# Reading a nanobody interface, substitution by substitution

Target, Wilms tumor protein 1-interacting-like protein from Protostomia (possibly a single domain): MNNKIYCVQDYHRIFAPKCAACGGAITPLEGTDETVRVVSMDKDYHVDCYTCEDCGLQLTDEPSQRCYPLDNHLLCQTCHLKRIGVI

Starting binder, a nanobody: EVQLQASGGGFVQPGGSLRLSCAASGSTYSLNNTGWFRQAPGKEREFVSAIYVVLGGRSYYADSVKGRFTISRDNSKNTVYLQMNSLRAEDTATYYCAPAAAAYRGRGYDYWGQGTQVTVSS

Computed backbone of the complex, before any changes:
Amino acid sequence: MNNKIYCVQDYHRIFAPKCAACGGAITPLEGTDETVRVVSMDKDYHVDCYTCEDCGLQLTDEPSQRCYPLDNHLLCQTCHLKRIGVI
Amino acid sequence: EVQLQASGGGFVQPGGSLRLSCAASGSTYSLNNTGWFRQAPGKEREFVSAIYVVLGGRSYYADSVKGRFTISRDNSKNTVYLQMNSLRAEDTATYYCAPAAAAYRGRGYDYWGQGTQVTVSS
């Protein structure tokens, strides 16, 4: 924690999670107090941003849609294997 | 450039029920995380409900519709529904479906379909 001096009215803006894929703040869903996000590799993502960078597959905790990272890139298993030359 | 198409609107008396349907015109993938939105004349479009299939089917509702509306998905038909019960006059609006991402404040989404009209009147 580096900047304790100015934890004032902007506290919520300072601590809003930012999406590691798009850079945008992850805000609560409109009209709710629910902030919906994916936490992966110590990063936060909008749910719709948590996709394979090569094919666009939505990544989840299910085995067929699990994230297989490569150099901090989000990839599905198939695209990961393609990048490393296995298939 | 998937455009989601809402259908099933109509006229209903207060206290009545109606079920809306949402289908994709070009892709089945985008319906995994789908939201319902509505716009009454002279008002801004507002969030109604979302289902995140990729989060185990977890559903979210605006406070104004909690307990009255239920969002669901038919896995076999890639169709998302909004069951609206105990309808009130203030539910009168054009209803749209769109990716749930459109419910994050500050995220733009421009590919709205025509929507489907729901009118609640005695």

The target site comprises loop residues Cys22, Ile26 through Glu34, Val36 and His46, plus helical Val47, Asp48 and Cys49. Numbering is sequential along each chain, without an antibody scheme. All structures and outcomes here are computed, and none is a laboratory measurement. Each round makes a substitution in the parent, the best binder so far.

## Round 1: p.Tyr104Phe

Binder Tyr104, in CDR3, lies against target Ile26, Leu29 and His46 and hydrogen-bonds to the backbone of Val36 and Val47. How well is the phenylalanine variant expected to bind?

Prediction: Probably far less well than before. No reliable binding arrangement emerges. Phenylalanine lacks only the hydroxyl, suggesting that those hydrogen bonds anchor the loop.

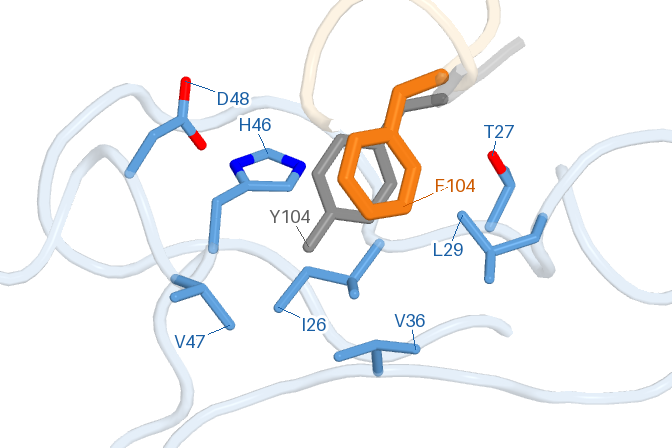
Close-up of p.Tyr104Phe, with the old side chain gray, the new one orange, and target residues including Leu29, Val36 and Val47 blue. In every panel, a dashed line is a polar contact in that particular model; the text follows the consensus of the predictions, so the two can differ.

## Round 2: p.Arg105Gly

Binder Arg105, in CDR3, touches target Glu30 and hydrogen-bonds through its backbone to Thr27. True or false: glycine would outperform the parent in modelled binding.

Prediction: False, it would underperform badly. Gly105 holds no lasting contact, and binder Tyr104 loses its bond to target Val47. Glycine's flexibility and missing side chain may loosen the loop.

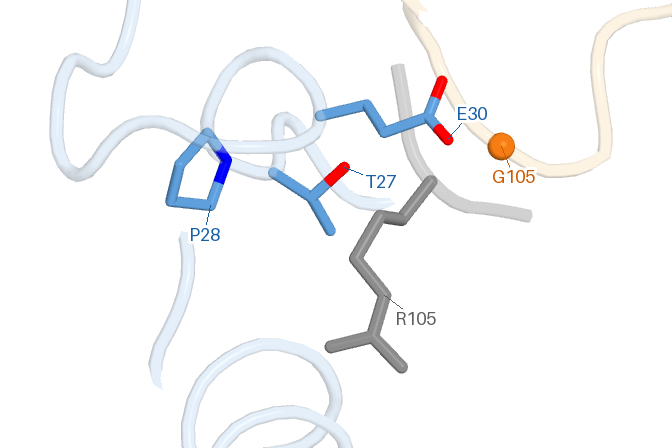
p.Arg105Gly beside target Thr27, Pro28 and Glu30.

## Round 3: p.Ala101Val

Binder Ala101, in CDR3, rests against target Asp48. Does valine push predicted affinity up or down?

Prediction: Sharply down. The model cannot place the binder with confidence. A branched, nonpolar side chain may crowd the aspartate.

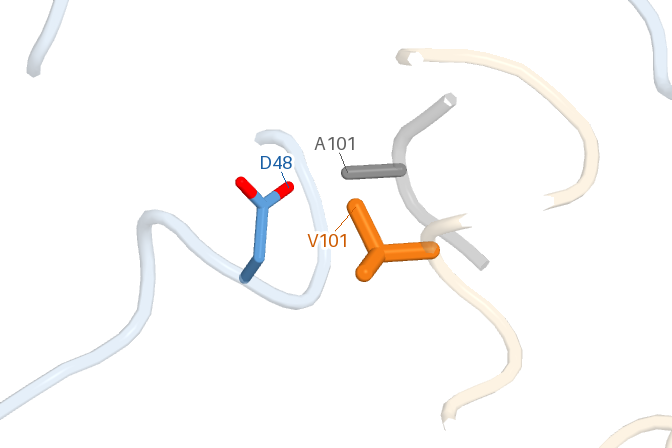
p.Ala101Val beside target Asp48.

## Round 4: p.Asn33Lys

Binder Asn33, in CDR1, hydrogen-bonds to target Gln58. Would lysine be preferred for engaging the target?

Prediction: No, the parent is expected to bind much better. The variant finds no convincing placement. This position may have little room for a longer side chain.

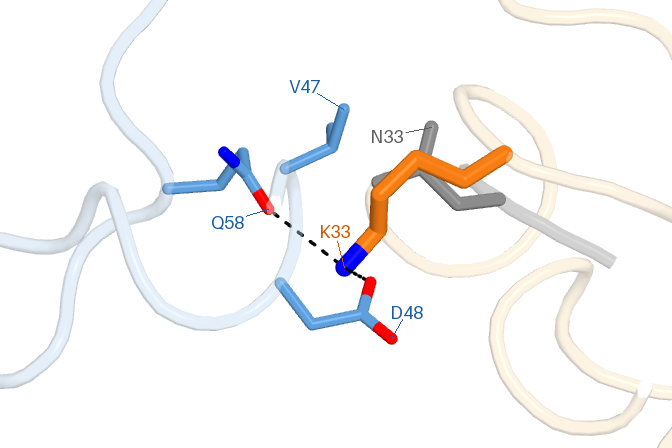
p.Asn33Lys beside target Val47, Asp48 and Gln58.

## Round 5: p.Tyr104Gln

Binder Tyr104 combines ring contacts with hydrogen bonds to the target backbone at Val36 and Val47. Would you keep or drop a glutamine variant?

Prediction: Either way; modelled binding hardly shifts, and the parent stays. Gln104 touches target Leu29 and bonds to the backbone of Thr27 and Val36. Set beside phenylalanine, this suggests that hydrogen bonding matters more here than the ring.

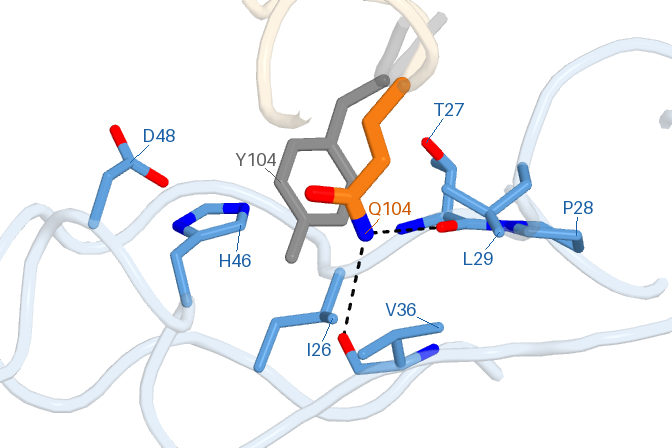
p.Tyr104Gln amid target residues including Thr27, Leu29 and Val36.

## Round 6: p.Tyr52Trp

Binder Tyr52, in CDR2, sits against target Val36 and Val47. How well is the tryptophan variant expected to bind?

Prediction: Probably better than before, so it becomes the parent. Trp52 retains both valines and also reaches target Leu29. Its broader ring likely covers this hydrophobic patch more fully, although binder Ala103 leaves Leu29 and binder Arg107 loses a hydrogen bond to target His46.

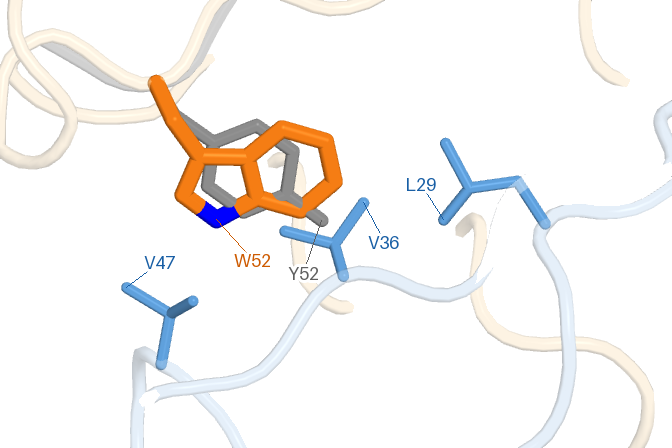
p.Tyr52Trp beside target Leu29, Val36 and Val47.

## Round 7: p.Leu55Phe

Binder Leu55, in CDR2, only grazes target Val36, Val38 and Val47. True or false: phenylalanine would outperform the parent in modelled binding.

Prediction: False, the two would roughly tie, and leucine stays. Phe55 meets target Val38, Thr60 and Asp61, its backbone hydrogen-bonding to Asp61. These extra contacts apparently bring no net benefit.

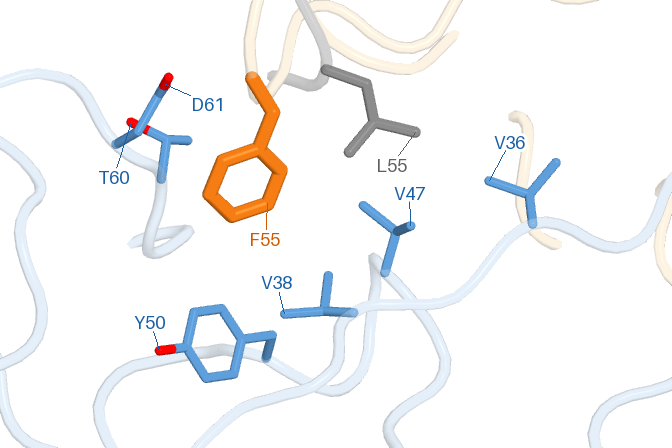
p.Leu55Phe amid target residues including Val38, Thr60 and Asp61.

## Round 8: p.Arg105Gly

In the Trp52 parent, binder Arg105 lies against target Pro28, hydrogen-bonds through its backbone to Thr27 and Pro28, and reaches the backbone of Thr32. Does glycine now push predicted affinity up or down?

Prediction: Far down. Only the Thr27 bond survives at this position. The arginine side chain seems to secure the target loop in both backgrounds.

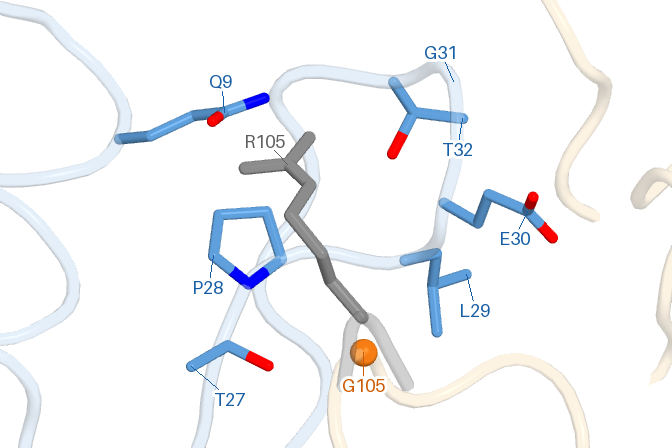
p.Arg105Gly near target residues including Thr27, Pro28 and Thr32.

## Round 9: p.Tyr104Ser

Binder Tyr104 now contacts target Leu29, Val36 and His46, still bonding to the Val36 and Val47 backbone. Would serine be preferred for engaging the target?

Prediction: No, the parent is expected to bind far better. Ser104 merely brushes target Thr27 and Leu29, and binder Arg105 loses its backbone bond to Pro28. Serine is probably too short to bond where tyrosine and glutamine do.

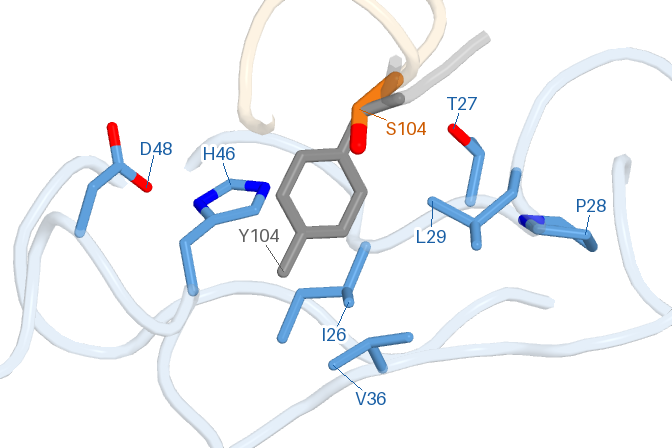
p.Tyr104Ser amid target residues including Thr27, Leu29 and Val36.

## Round 10: p.Ala103Leu

Binder Ala103, in CDR3, shares a backbone-to-backbone hydrogen bond with target Glu30. Would you keep or drop a leucine variant?

Prediction: Keep it; modelled binding improves, making this the parent. Leu103 preserves that bond and adds no contact itself. Elsewhere, binder Arg58 gains a salt bridge to target Glu34 and binder Leu55 meets Val36, while framework Phe47 and Tyr60 leave target Leu29. The benefit may come indirectly from this resettling.

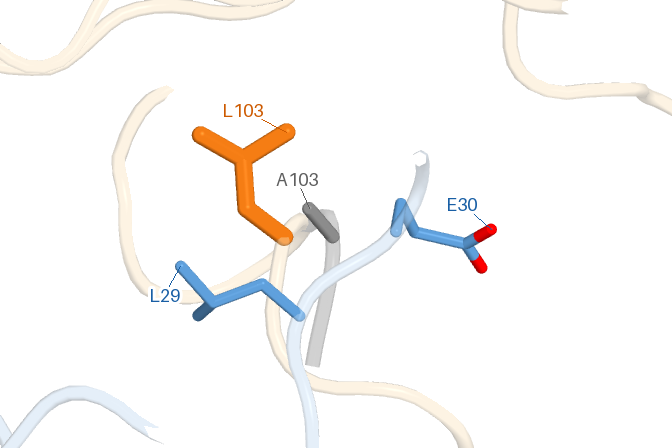
p.Ala103Leu beside target Leu29 and Glu30.

## Round 11: p.Arg58Tyr

Binder Arg58, in CDR2, forms a salt bridge with target Glu34. How well is the tyrosine variant expected to bind?

Prediction: Probably much less well than before. Tyr58 hydrogen-bonds to Glu34, but binder Arg105 loses hold of target Leu29. A neutral hydroxyl seems a poor replacement for a positive charge facing glutamate.

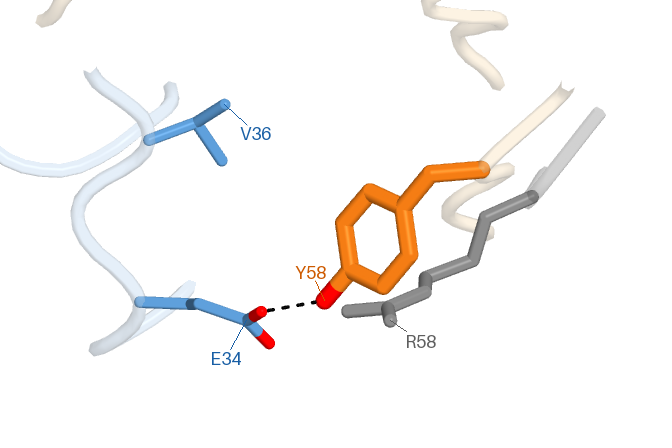
p.Arg58Tyr beside target Glu34 and Val36.

## Round 12: p.Ala101Leu

Binder Ala101 now only skims target Asp48. True or false: leucine would outperform the parent in modelled binding.

Prediction: False, it would fall far short. No dependable complex is modelled. Together with valine, this suggests little space for hydrophobic bulk beside Asp48.

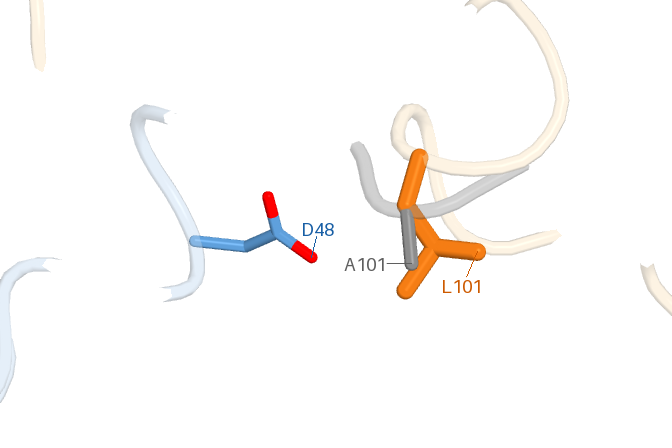
p.Ala101Leu beside target Asp48.

## Round 13: p.Trp52Tyr

Binder Trp52 currently rests on target Leu29 and Val47. Does restoring tyrosine, with Leu103 present, push predicted affinity up or down?

Prediction: Steeply down. Tyr52 touches target Val36 and Val47 but misses Leu29. The binder shifts, pulling its framework off target Gly31 and Thr32. Tryptophan's reach to Leu29 may help set the orientation.

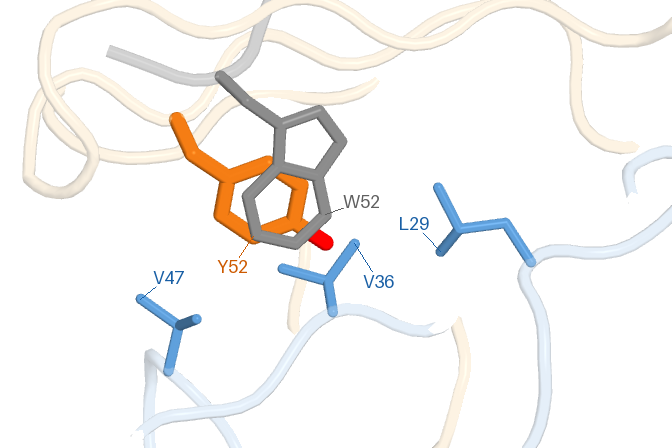
p.Trp52Tyr beside target Leu29, Val36 and Val47.

## Round 14: p.Ala102Lys

Binder Ala102, in CDR3, makes only glancing contact with target Glu30. Would lysine be preferred for engaging the target?

Prediction: No, the parent is expected to bind much better. Lys102 forms a salt bridge with target Asp48, but the bridge from binder Arg58 to target Glu34 disappears. The new charge pair may disturb more than it contributes.

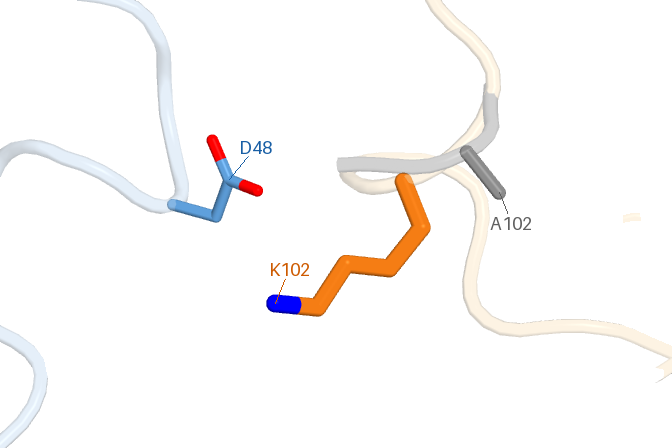
p.Ala102Lys beside target Asp48.

## Round 15: p.Ala100Lys

Binder Ala100, in CDR3, scarcely reaches target Asp48. Would you keep or drop a lysine variant?

Prediction: Drop it; modelled binding suffers greatly. Lys100 contacts Asp48 and hydrogen-bonds to target Gln58, while binder Tyr60 loses target Gly31 and binder Arg105 loses its packing against Leu29. Added bulk may ease the binder off that loop.

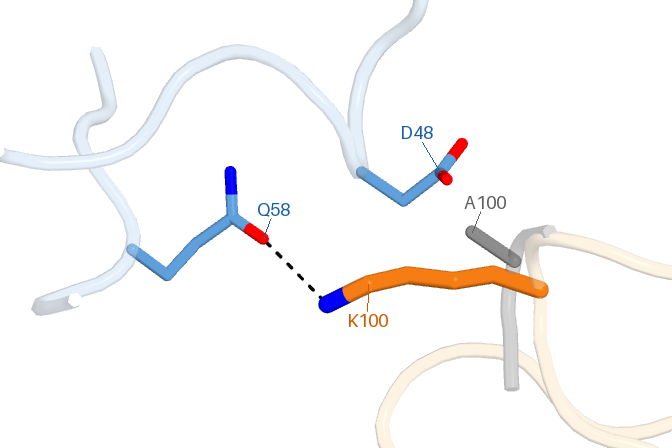
p.Ala100Lys beside target Asp48 and Gln58.

## Round 16: p.Ala100Asn

Binder Ala100 sits at the fringe of target Asp48. How well is an asparagine variant expected to bind?

Prediction: Probably less well than before, though the drop is smaller than with lysine. Asn100 presses against Asp48, and the same contacts with target Gly31 and Leu29 vanish. Even modest enlargement seems disruptive.

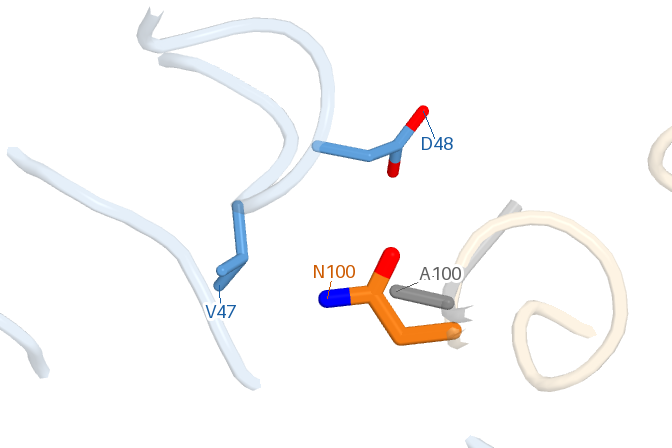
p.Ala100Asn beside target Val47 and Asp48.

## Round 17: p.Trp52Val

Binder Trp52 spans target Leu29 and Val47. True or false: valine would outperform the parent in modelled binding.

Prediction: False, it would underperform. Like tyrosine, Val52 touches target Val36 and Val47, misses Leu29 and shifts the binder, again pointing to the value of tryptophan's reach. The contacts do not explain why valine costs less than tyrosine.

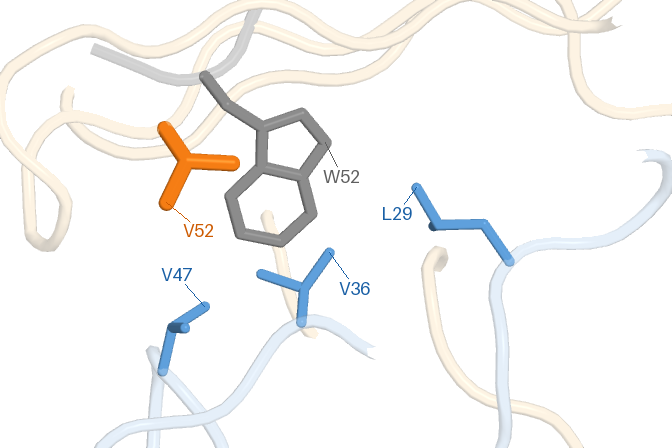
p.Trp52Val beside target Leu29, Val36 and Val47.

## Round 18: p.Ala100Pro

Binder Ala100 lightly brushes target Asp48. Does proline push predicted affinity up or down?

Prediction: Far down. Pro100 lies against Asp48, and binder Tyr60 loses target Gly31 while gaining packing against Glu34. Every replacement here costs that Gly31 contact, and proline may additionally constrain the CDR3 backbone.

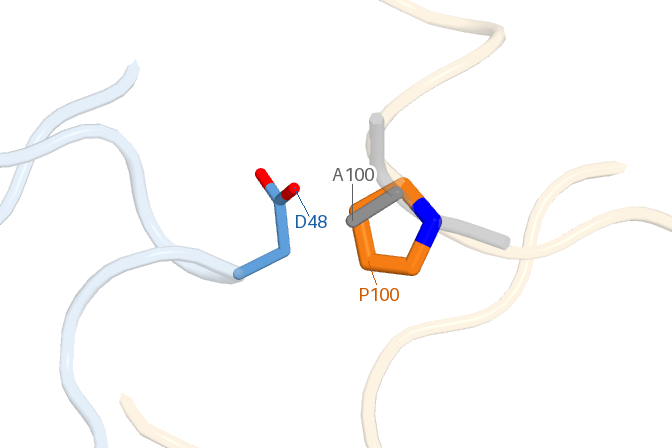
p.Ala100Pro beside target Asp48.

## Round 19: p.Asn33Trp

In this parent, binder Asn33 only grazes target Val47. Would tryptophan be preferred for engaging the target?

Prediction: No, the parent is expected to bind far better. Trp33 meets target Val47, Gln58 and Thr60, but the binder moves, giving up contacts at target Val36, Gly31 and Leu29. As with lysine, a large side chain seems to displace the interface.

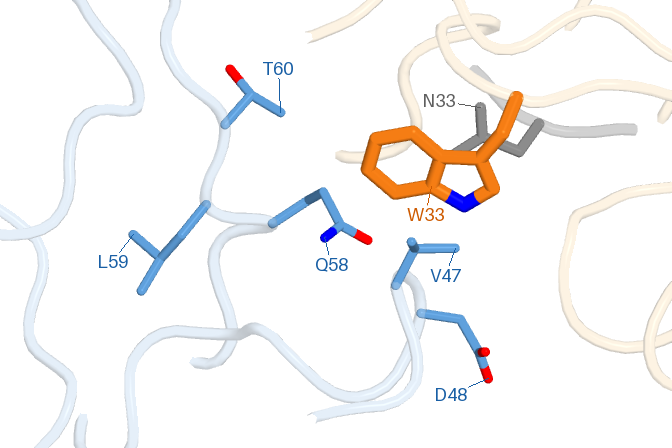
p.Asn33Trp amid target residues including Val47, Gln58 and Thr60.

## What this target wants

The best design overall carries p.Tyr52Trp + p.Ala103Leu: EVQLQASGGGFVQPGGSLRLSCAASGSTYSLNNTGWFRQAPGKEREFVSAIWVVLGGRSYYADSVKGRFTISRDNSKNTVYLQMNSLRAEDTATYYCAPAAALYRGRGYDYWGQGTQVTVSS

It is predicted to bind far better than the starting nanobody, with moderate confidence in the modelled interface.

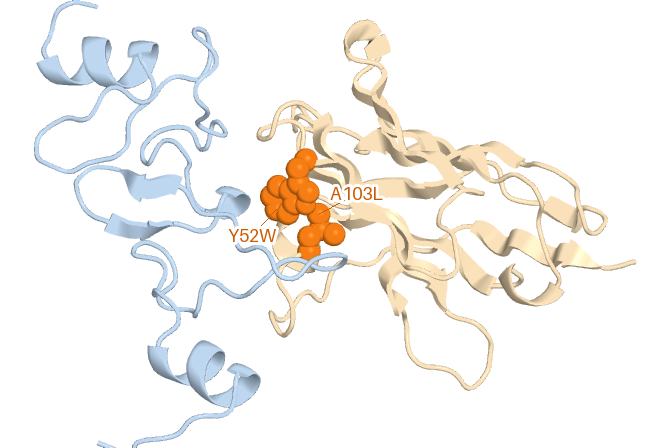
The whole final complex, with the target pale blue, the binder pale orange and side chains that differ from the start as orange spheres.

The predictions favor tryptophan at binder position 52, covering target Leu29 and Val47. At 104 they favor a polar side chain long enough to hydrogen-bond to the target backbone: tyrosine, or glutamine, which ties in the starting background. Leucine is preferred over alanine at 103, where the backbone pairs with target Glu30.

Binder arginines complement the target's acidic residues. Arg58 pairs with Glu34, Arg105 runs along the Thr27 to Asp33 loop and forms a salt bridge with Asp33, and Arg107, never substituted, pairs with Asp48. Binder Phe47 and Tyr60, also untested, add framework contacts around target Gly31.

The predictions disfavor replacing the binder's alanines at 100 through 102 with the larger residues tried, placing lysine or tryptophan at 33, and removing Arg58 or Arg105. They favor preserving the hold on the target loop, since new contacts with Asp48 or Gln58 repeatedly fail to make up for loosening it.